The binder covers a compact patch on a TetR-family bacterial regulatory protein from Salinibacter. A helical stretch of the target offers valine, leucine and tyrosine side chains beside a serine and an arginine, the loop after it carries a glutamate, and another helix contributes a lysine.

Target sequence: MFTAIPLPMSVDDRQREEKRQRRRTIVDAAETVLDEKGRDAMTMADIADEAEVSRSLLYVYFENMADIVLAVTHRGFRAMRERFEAAAQQHDTGRAQIRAVGDAYVRFSREKPTLFRLVAQFESRAADPDESSERVRRCLAEADRGLQVISTAIRAGIDDGSIRQDLDPRQTAVTLWGATHGLIQLAANKGGGLEKRYNLDPGSLLNNGLDLLGRALADQDGS

Starting minibinder, 63 residues: SQEELQEMVLADGVFAMRRAKTPEEFAAAHEAAKKAVREHKGLTEAQKQEFIDLLQIFYEQNQ

Modelled complex:
């Protein structure tokens, strides 16, 4: 018999919704435990306790701890991309969009430090996409979409005259992401020492850095 | 630990089901996973029923 007897669409929808709700509950629990204890101290038992489920149930939805951490990391990439999109949409020129995305990245790092840290640490091990798990590929896809927000804004700025004509949008987007990330890490890791020795406020460091990058995007001298 | 070794039979079963490429392979992996649980020497009958129930949840949510 052809399997043409269709399952009711509501049954299929209910199963997908139930699976999604369970996964979300476990990922929420993992994020909470990461916030409280950090990656190194987190255990499967911690996550199960926080989610109010058995440890065995976790394996129905996730292969292991690394798989759960990747799911939280994917949430981080998606949240970051959504923030970049919202920031860019508020401005008319590509250069203003780039500054807004930079500000959004700084705010993300402060408001979601656990997600920021997972995103920041992700790429170090993903050398071969053909051997990557599906969840690694989903993380990479969201990272690419986030980068596309930046490169699209650079392309728009080149087109509208707010950004210099001699830049490659993709290369510049990667450069800006790396530069801004470095400034955030510097502020987070050495901000107290810089403030004490040089009277440099970490927030001012970030604002000055983003301002310098913005000016460089407009500057055509020397070409 | 003893609990981790016991959970291994469940994790292995779910892993095999995840790797199935056709509905026929998925159903066969489900039956094989339940058989491995039933035959496991280190589980109580209550644990076996729990793991079989969990395998059924996975089956229903992923077919």
């Amino acid at each position: 018999m052809f399997t043409a007897i269709p399952l009711p669409m509501s049954v299929d929808d209910r199963q997908r919704e139930e699976k999604r709700q369970r996964r979300r509950t476990i990922v929420d629990a993992a994020e909470t435990v990461l916030d409280e204890k950090g990656r190194d101290a987190m255990t499967m038992a911690d996550i199960a306790d926080e989610a109010e489920v058995s440890r065995s149930l976790l394996y129905v939805y996730f292969e292991n701890m690394a798989d759960i951490v990747l799911a939280v990391t994917h949430r981080g990439f998606r949240a970051m991309r959504e923030r970049f999109e919202a920031a860019a949409q508020q401005h008319d020129t590509g250069r203003a969009q780039i500054r807004a995305v930079g500000d959004a990245y700084v705010r993300f790092s402060r408001e979601k430090p656990t997600l920021f840290r997972l995103v920041a640490q992700f790429e170090s091990r993903a050398a071969d996409p053909d051997e990557s798990s599906e969840r690694v590929r989903r993380c990479l896809a969201e990272a690419d979409r986030g980068l596309q927000v930046i490169s699209t804004a650079i392309r728009a700025g080149i087109d509208d005259g707010s950004i210099r004509q001699d830049l490659d949008p993709r290369q510049t987007a990667v450069t800006l992401w790396g530069a801004t990330h470095g400034l955030i890490q510097l502020a987070a890791n050495k901000g107290g020492g810089l403030e004490k020795r040089y009277n440099l406020d970490p927030g001012s460091l970030l604002n000055n850095g983003l301002d310098l990058l913005g000016r460089a995007l407009a500057d055509q001298d020397g070409s | 630990s003893q609990e981790e070794l016991q959970e291994m039979v469940l994790a292995d079963g779910v892993f095999a089901m995840r790797r199935a490429k056709t509905p026929e392979e998925f159903a066969a992996a489900h039956e094989a996973a339940k058989k491995a649980v039933r035959e496991h020497k280190g589980l109580t009958e209550a644990q076996k029923q729990e793991f079989i129930d969990l395998l059924q949840i996975f089956y229903e949510q992923n077919q």

In the binder's first helix, Glu3 and Glu7 form salt bridges with target Arg55, Leu10 rests on target Ser56, and Arg18 hydrogen-bonds to the target backbone at Tyr59 and Val60. In its third helix, Leu54 and Phe58 cover target Val60, while Gln61 and Asn62 reach target Lys19.

Every structure and binding effect here comes from computation rather than experiment. Mutations are always in the binder, and each design is built on and compared with the best so far, called the baseline.

True or false: would E60N cost the binder some of its binding?

Result: False; it is predicted to gain binding. Position 60, in the third helix, only grazes target Gln15 as either glutamate or asparagine, but neighbouring binder Gln61 now settles against that glutamine. The shorter, uncharged side chain may help indirectly. E60N joins the baseline.

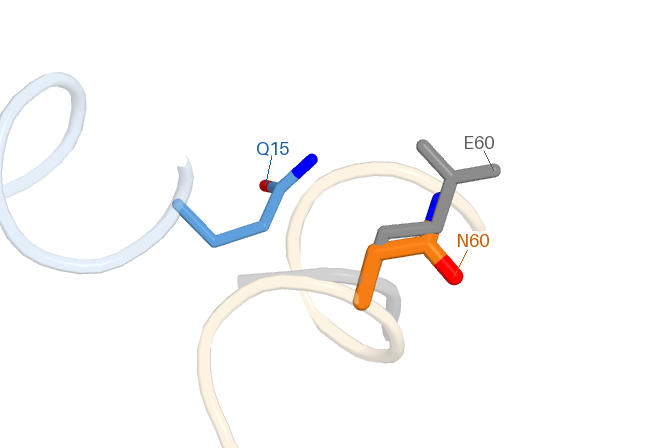
E60N beside target Gln15, with the old side chain gray, the new one orange and the target blue. The close-ups each come from a single predicted structure, whose polar contacts are dashed; the discussion ignores those that don't recur across predictions.

Can you say whether R18Y with L54H raises binding?

Result: It doesn't; predicted binding falls sharply. In the baseline, binder Arg18 bonds to the backbone of target Val60 and lies against target Glu63, while binder Leu54 nestles among target Ser56, Leu57 and Val60. The mutant cannot be placed reliably, so its contacts are unknown and neither mutation can be singled out.

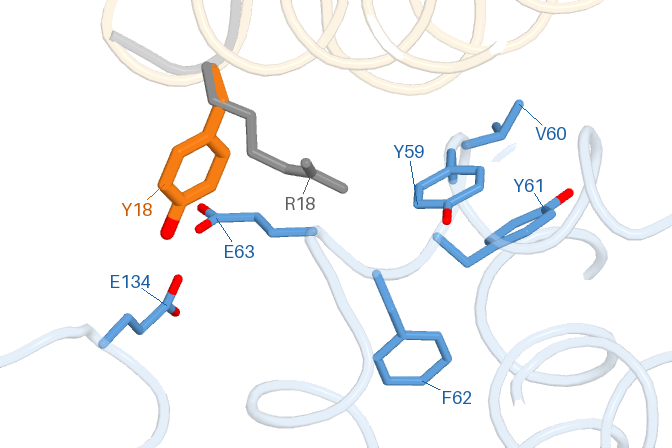
R18Y overlaid on the baseline pose, near target Tyr59, Val60 and Glu63.

Would V14L tighten or loosen the grip on the target?

Result: Tighten it, by a large predicted margin. In the first helix, Val14 hardly reaches target Tyr59, whereas leucine sits against it. The extra carbon probably lets a nonpolar side chain close the gap to the aromatic ring. V14L is carried forward.

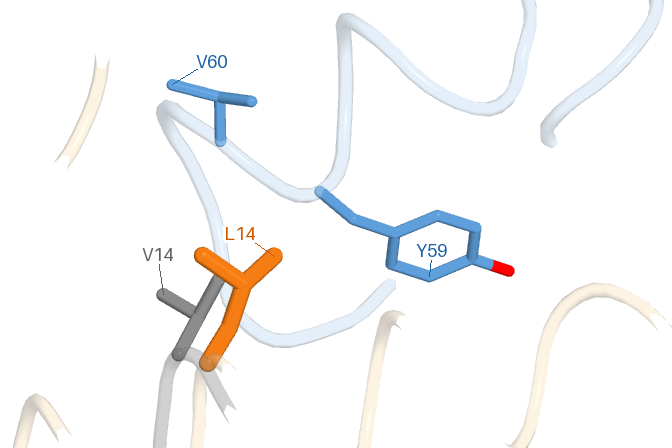
V14L with target Tyr59 and Val60.

True or false: would L14Y weaken binding?

Result: True; much of the predicted binding is lost. Leucine's fit against target Tyr59 gives way to a complex with no dependable arrangement. Since leucine beats both valine and tyrosine, the site seems to reward reach without tolerating a bulky, polar-tipped ring.

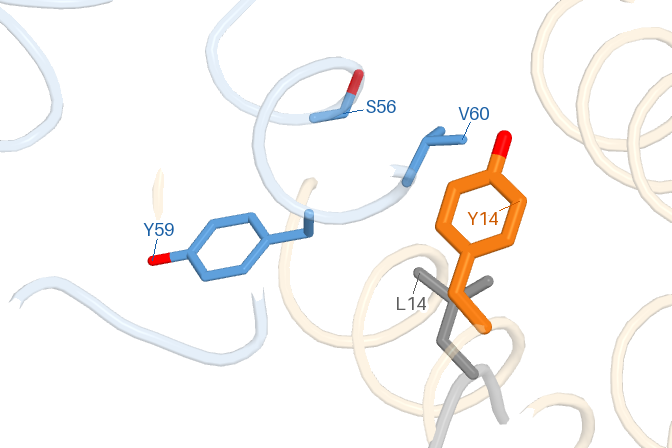
L14Y with target Ser56, Tyr59 and Val60.

Does combining F58L and N62Y raise binding?

Result: It doesn't; modelled binding is far lower. Leu58 only skims target Val60, which phenylalanine covers, and Tyr62 gives up asparagine's hydrogen bond to target Lys19. Binder Gln61 also loses its hold on target Tyr61. Binder Ile57 gains contact with target Val60, apparently too little to compensate along the third helix.

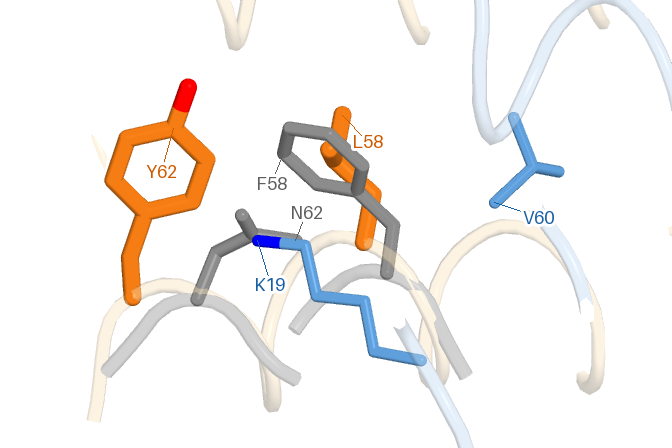
F58L and N62Y with target Lys19 and Val60.

Would Q61L tighten or loosen the grip?

Result: Loosen it greatly, the prediction says. Leucine still touches target Lys19 and Tyr61, and adds a backbone hydrogen bond with that lysine. However, it leaves target Gln15 and lacks the amide that bonds to target Tyr61, a plausible reason for the drop.

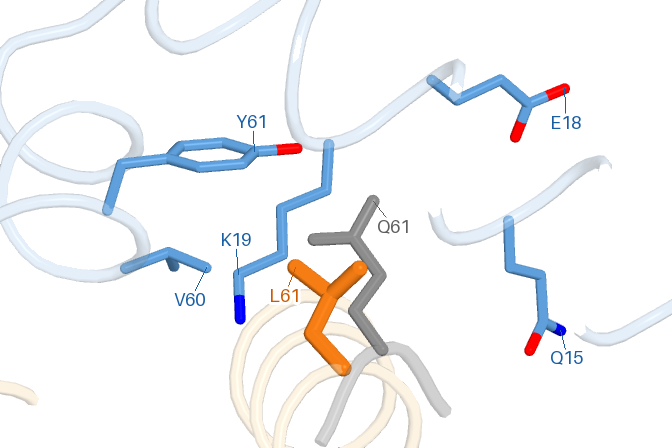
Q61L with target Gln15, Lys19 and Tyr61.

True or false: would E7D with L54Y cost some binding?

Result: True, and the computed loss is large. Asp7 keeps the salt bridge to target Arg55 but stops lying against it, instead meeting target Ser56 and Tyr59. Tyr54 retains leucine's contacts and adds a hydrogen bond to target Ser54, while binder Ala11 gains contact with target Tyr59. These contacts don't explain the loss.

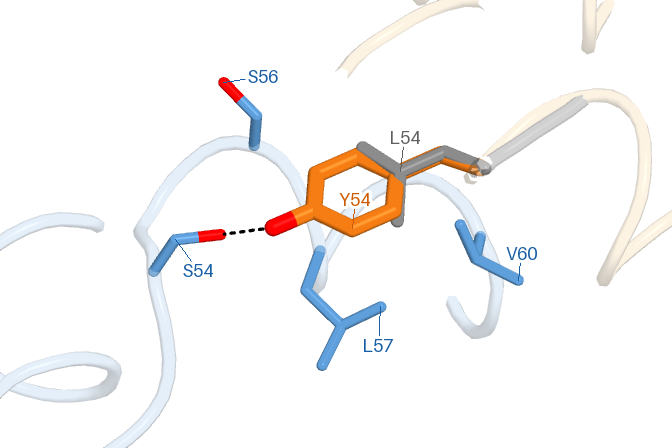
L54Y with target Ser54, Ser56, Leu57 and Val60.

Can you say whether Q61F raises binding?

Result: It doesn't; it lowers predicted binding. Phenylalanine lies against target Lys19, Val60 and Tyr61, but cannot replace glutamine's hydrogen bond to the tyrosine. Binder Asn62 also loses its bond to target Lys19. As with leucine, nonpolar contact seems a poor substitute for the amide.

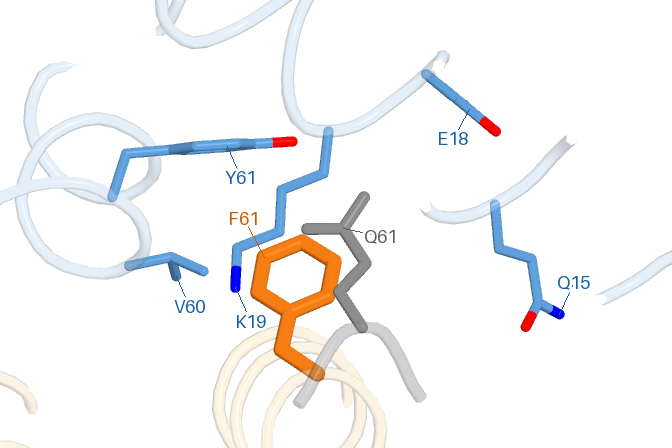
Q61F with target Lys19, Val60 and Tyr61.

Would E7Y make the grip tighter or looser?

Result: Much looser, as modelled. Tyrosine spreads over target Arg55, Ser56 and Tyr59, but has no negative charge to pair with the arginine. Losing that salt bridge, along with some contact between binder Gln61 and target Tyr61, may outweigh gains such as a hydrogen bond from binder Glu50 to target Ser56.

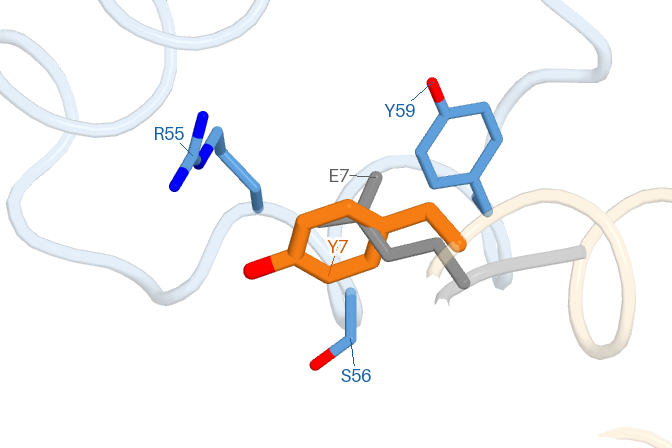
E7Y with target Arg55, Ser56 and Tyr59.

True or false: would A11R with I57L weaken binding?

Result: False; predicted binding improves. Where Ala11 has no lasting contact, arginine stretches from the first helix along target Tyr59 and hydrogen-bonds to the backbone of target Glu63. In the third helix, binder Leu57 rests on target Val60, which isoleucine merely brushes. Binder Glu7 stops lying against target Arg55 but keeps its salt bridge. Either mutation could account for the gain, and both enter the baseline.

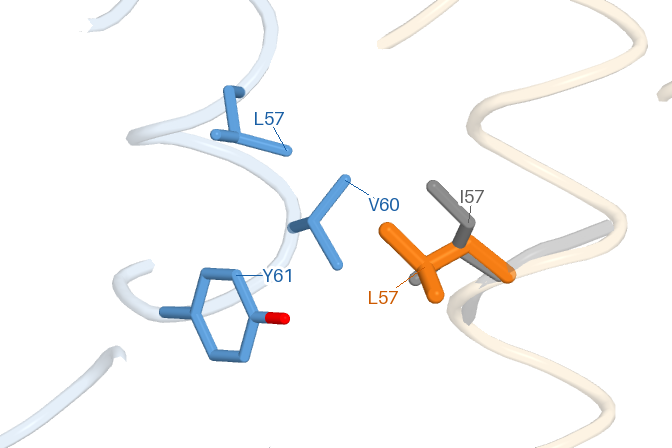
Binder mutation I57L with target Leu57, Val60 and Tyr61.

Does pairing R18K with L54E raise binding?

Result: It doesn't; computed binding drops steeply. No trustworthy placement emerges, so there are no new contacts to read. Lysine may fail to reproduce arginine's bonds to the backbone of target Tyr59 and Val60, and glutamate may put a charge against nonpolar target Leu57 and Val60.

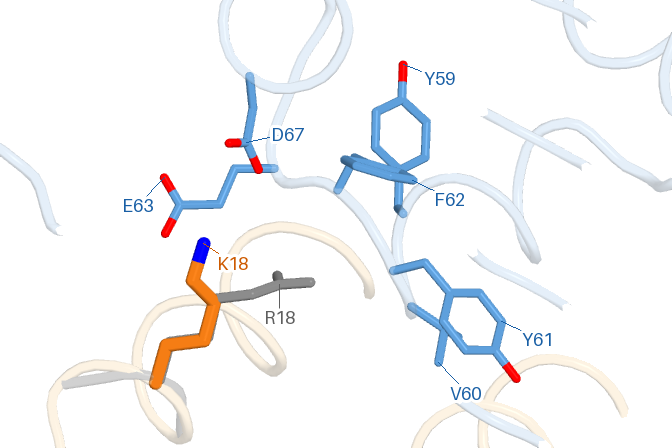
R18K overlaid on the baseline pose, near target Tyr59, Val60 and Glu63.

Would F58M tighten or loosen the grip?

Result: Neither, likely; predicted binding is about the same. Flexible, nonpolar methionine takes over phenylalanine's contact with target Val60. Binder Leu14 also reaches that valine, and binder Phe15 meets target Glu63, with no clear benefit. The baseline keeps Phe58.

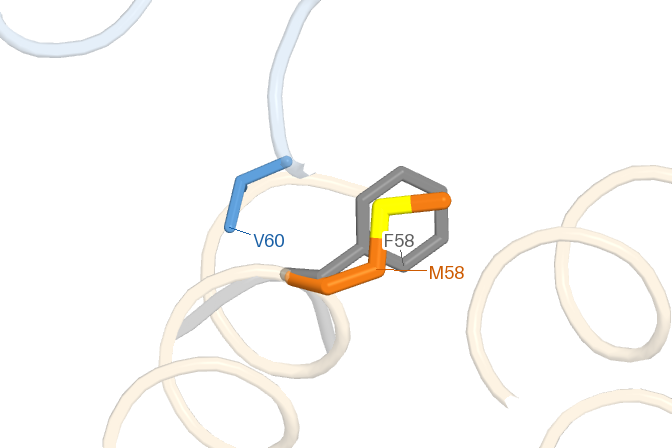
F58M with target Val60.

True or false: would F51T cost the binder some binding?

Result: False; binding is expected to hold. Phe51, in the third helix, only grazes target Ser56, and threonine makes no persistent contact, so there seems little to lose. The baseline is unchanged.

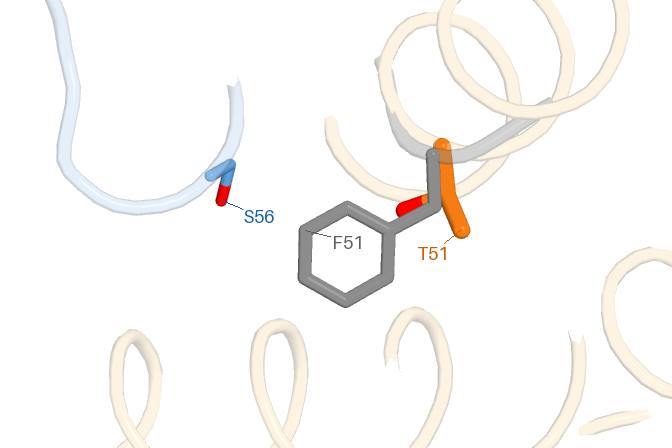
F51T with target Ser56.

Can you say whether F51Q raises binding?

Result: It doesn't; predicted binding is flat. Glutamine likewise drops the faint contact with target Ser56, suggesting that the interface doesn't depend on this ring. Phe51 stays.

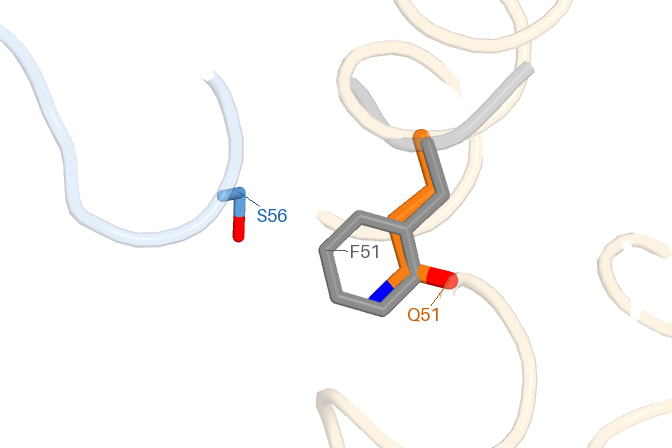
F51Q with target Ser56.

Would F58M with N62Q tighten or loosen the grip?

Result: Loosen it, by prediction. Met58 now only skims target Val60, and Gln62 loses asparagine's hydrogen bond to target Lys19. Because F58M alone is neutral, N62Q is the likely cause, at least in this pairing. Its longer side chain may carry the amide out of position.

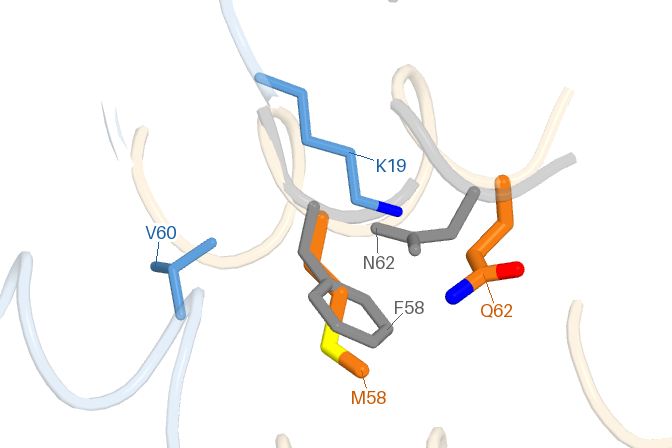
F58M and N62Q with target Lys19 and Val60.

True or false: would E7F with F58L weaken binding?

Result: True; modelled binding is much weaker. Phe7 touches target Arg55 without a salt bridge, and Leu58 hardly reaches target Val60. Hydrogen bonds from binder Arg11 to target Glu63 and from binder Asn62 to target Lys19 also disappear. Both mutations may contribute.

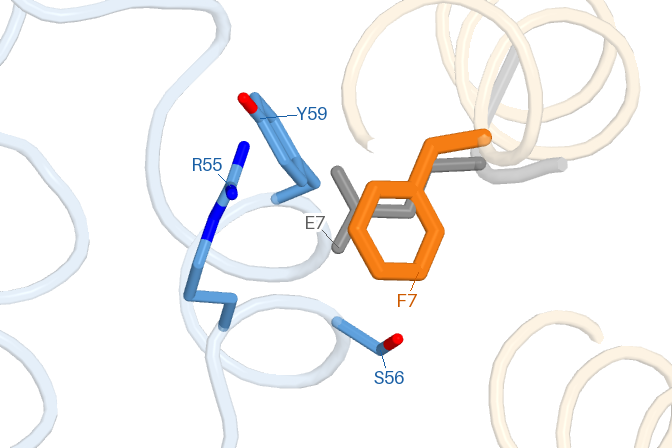
E7F with target Arg55, Ser56 and Tyr59.

Does G42K raise binding?

Result: It doesn't; computed binding stays about level. Position 42 lies in a binder loop where neither glycine nor lysine steadily touches the target, which probably explains the indifference. The baseline keeps glycine.

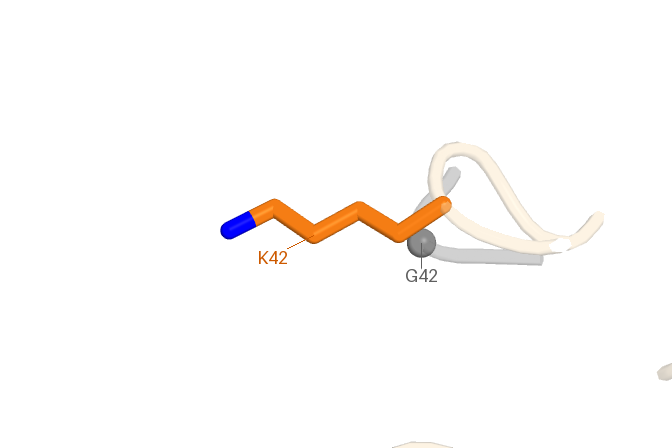
G42K, with no target residue close enough to draw.

Would R11K with Q61D tighten or loosen the grip?

Result: Loosen it, according to the prediction. Lys11 stays against target Tyr59 but loses arginine's bond to the backbone of target Glu63. The shorter Asp61 keeps touching target Lys19 while losing target Tyr61. Either missing hydrogen bond could matter, and the baseline stands.

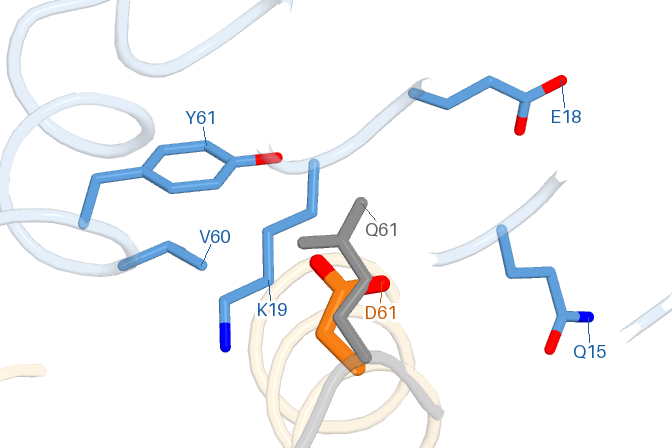
Q61D with target Glu18, Lys19 and Tyr61.

The best design overall carries E60N, V14L, A11R and I57L. It has a confidently modelled interface and is predicted to bind far better than the start.

Its sequence: SQEELQEMVLRDGLFAMRRAKTPEEFAAAHEAAKKAVREHKGLTEAQKQEFIDLLQLFYNQNQ

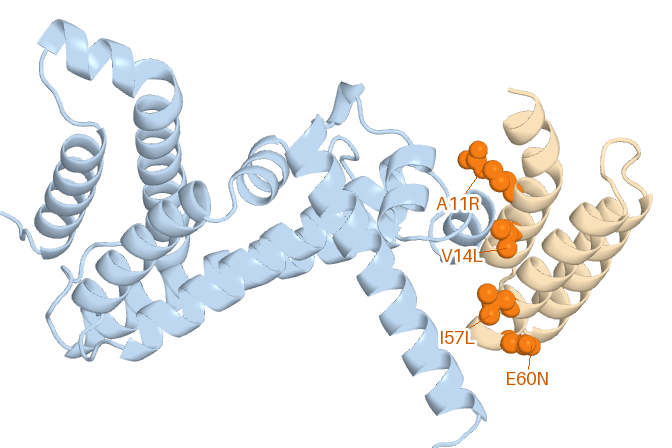
The final complex, with the target pale blue, the binder pale orange and side chains that differ from the start as orange spheres.

For this target, the predictions favor nonpolar cover over its Tyr59 and Val60, surrounded by well-placed polar groups. On the binder's first helix, that means glutamates at 3, 4 and 7 facing target Arg55, Leu10 on target Ser56, and a medium-sized Leu14 on target Tyr59. Arginines at 11 and 18 supply long hydrogen-bond donors for the target backbone, though neither is tested alone.

On the third helix, they favor leucines at 54 and 57 and phenylalanine or methionine at 58 around target Val60, with the amides of Gln61 and Asn62 bonding to target Tyr61 and Lys19 respectively. Asparagine is preferred to glutamate at binder position 60, while positions 42 and 51 tolerate the mutations tried.

The predictions argue against tyrosine at binder positions 7 or 14, nonpolar replacements for Gln61, and probably a longer side chain at 62. Replacing binder Arg18 or Leu54, or putting leucine at 58, also looks risky, although that evidence comes only from paired mutations.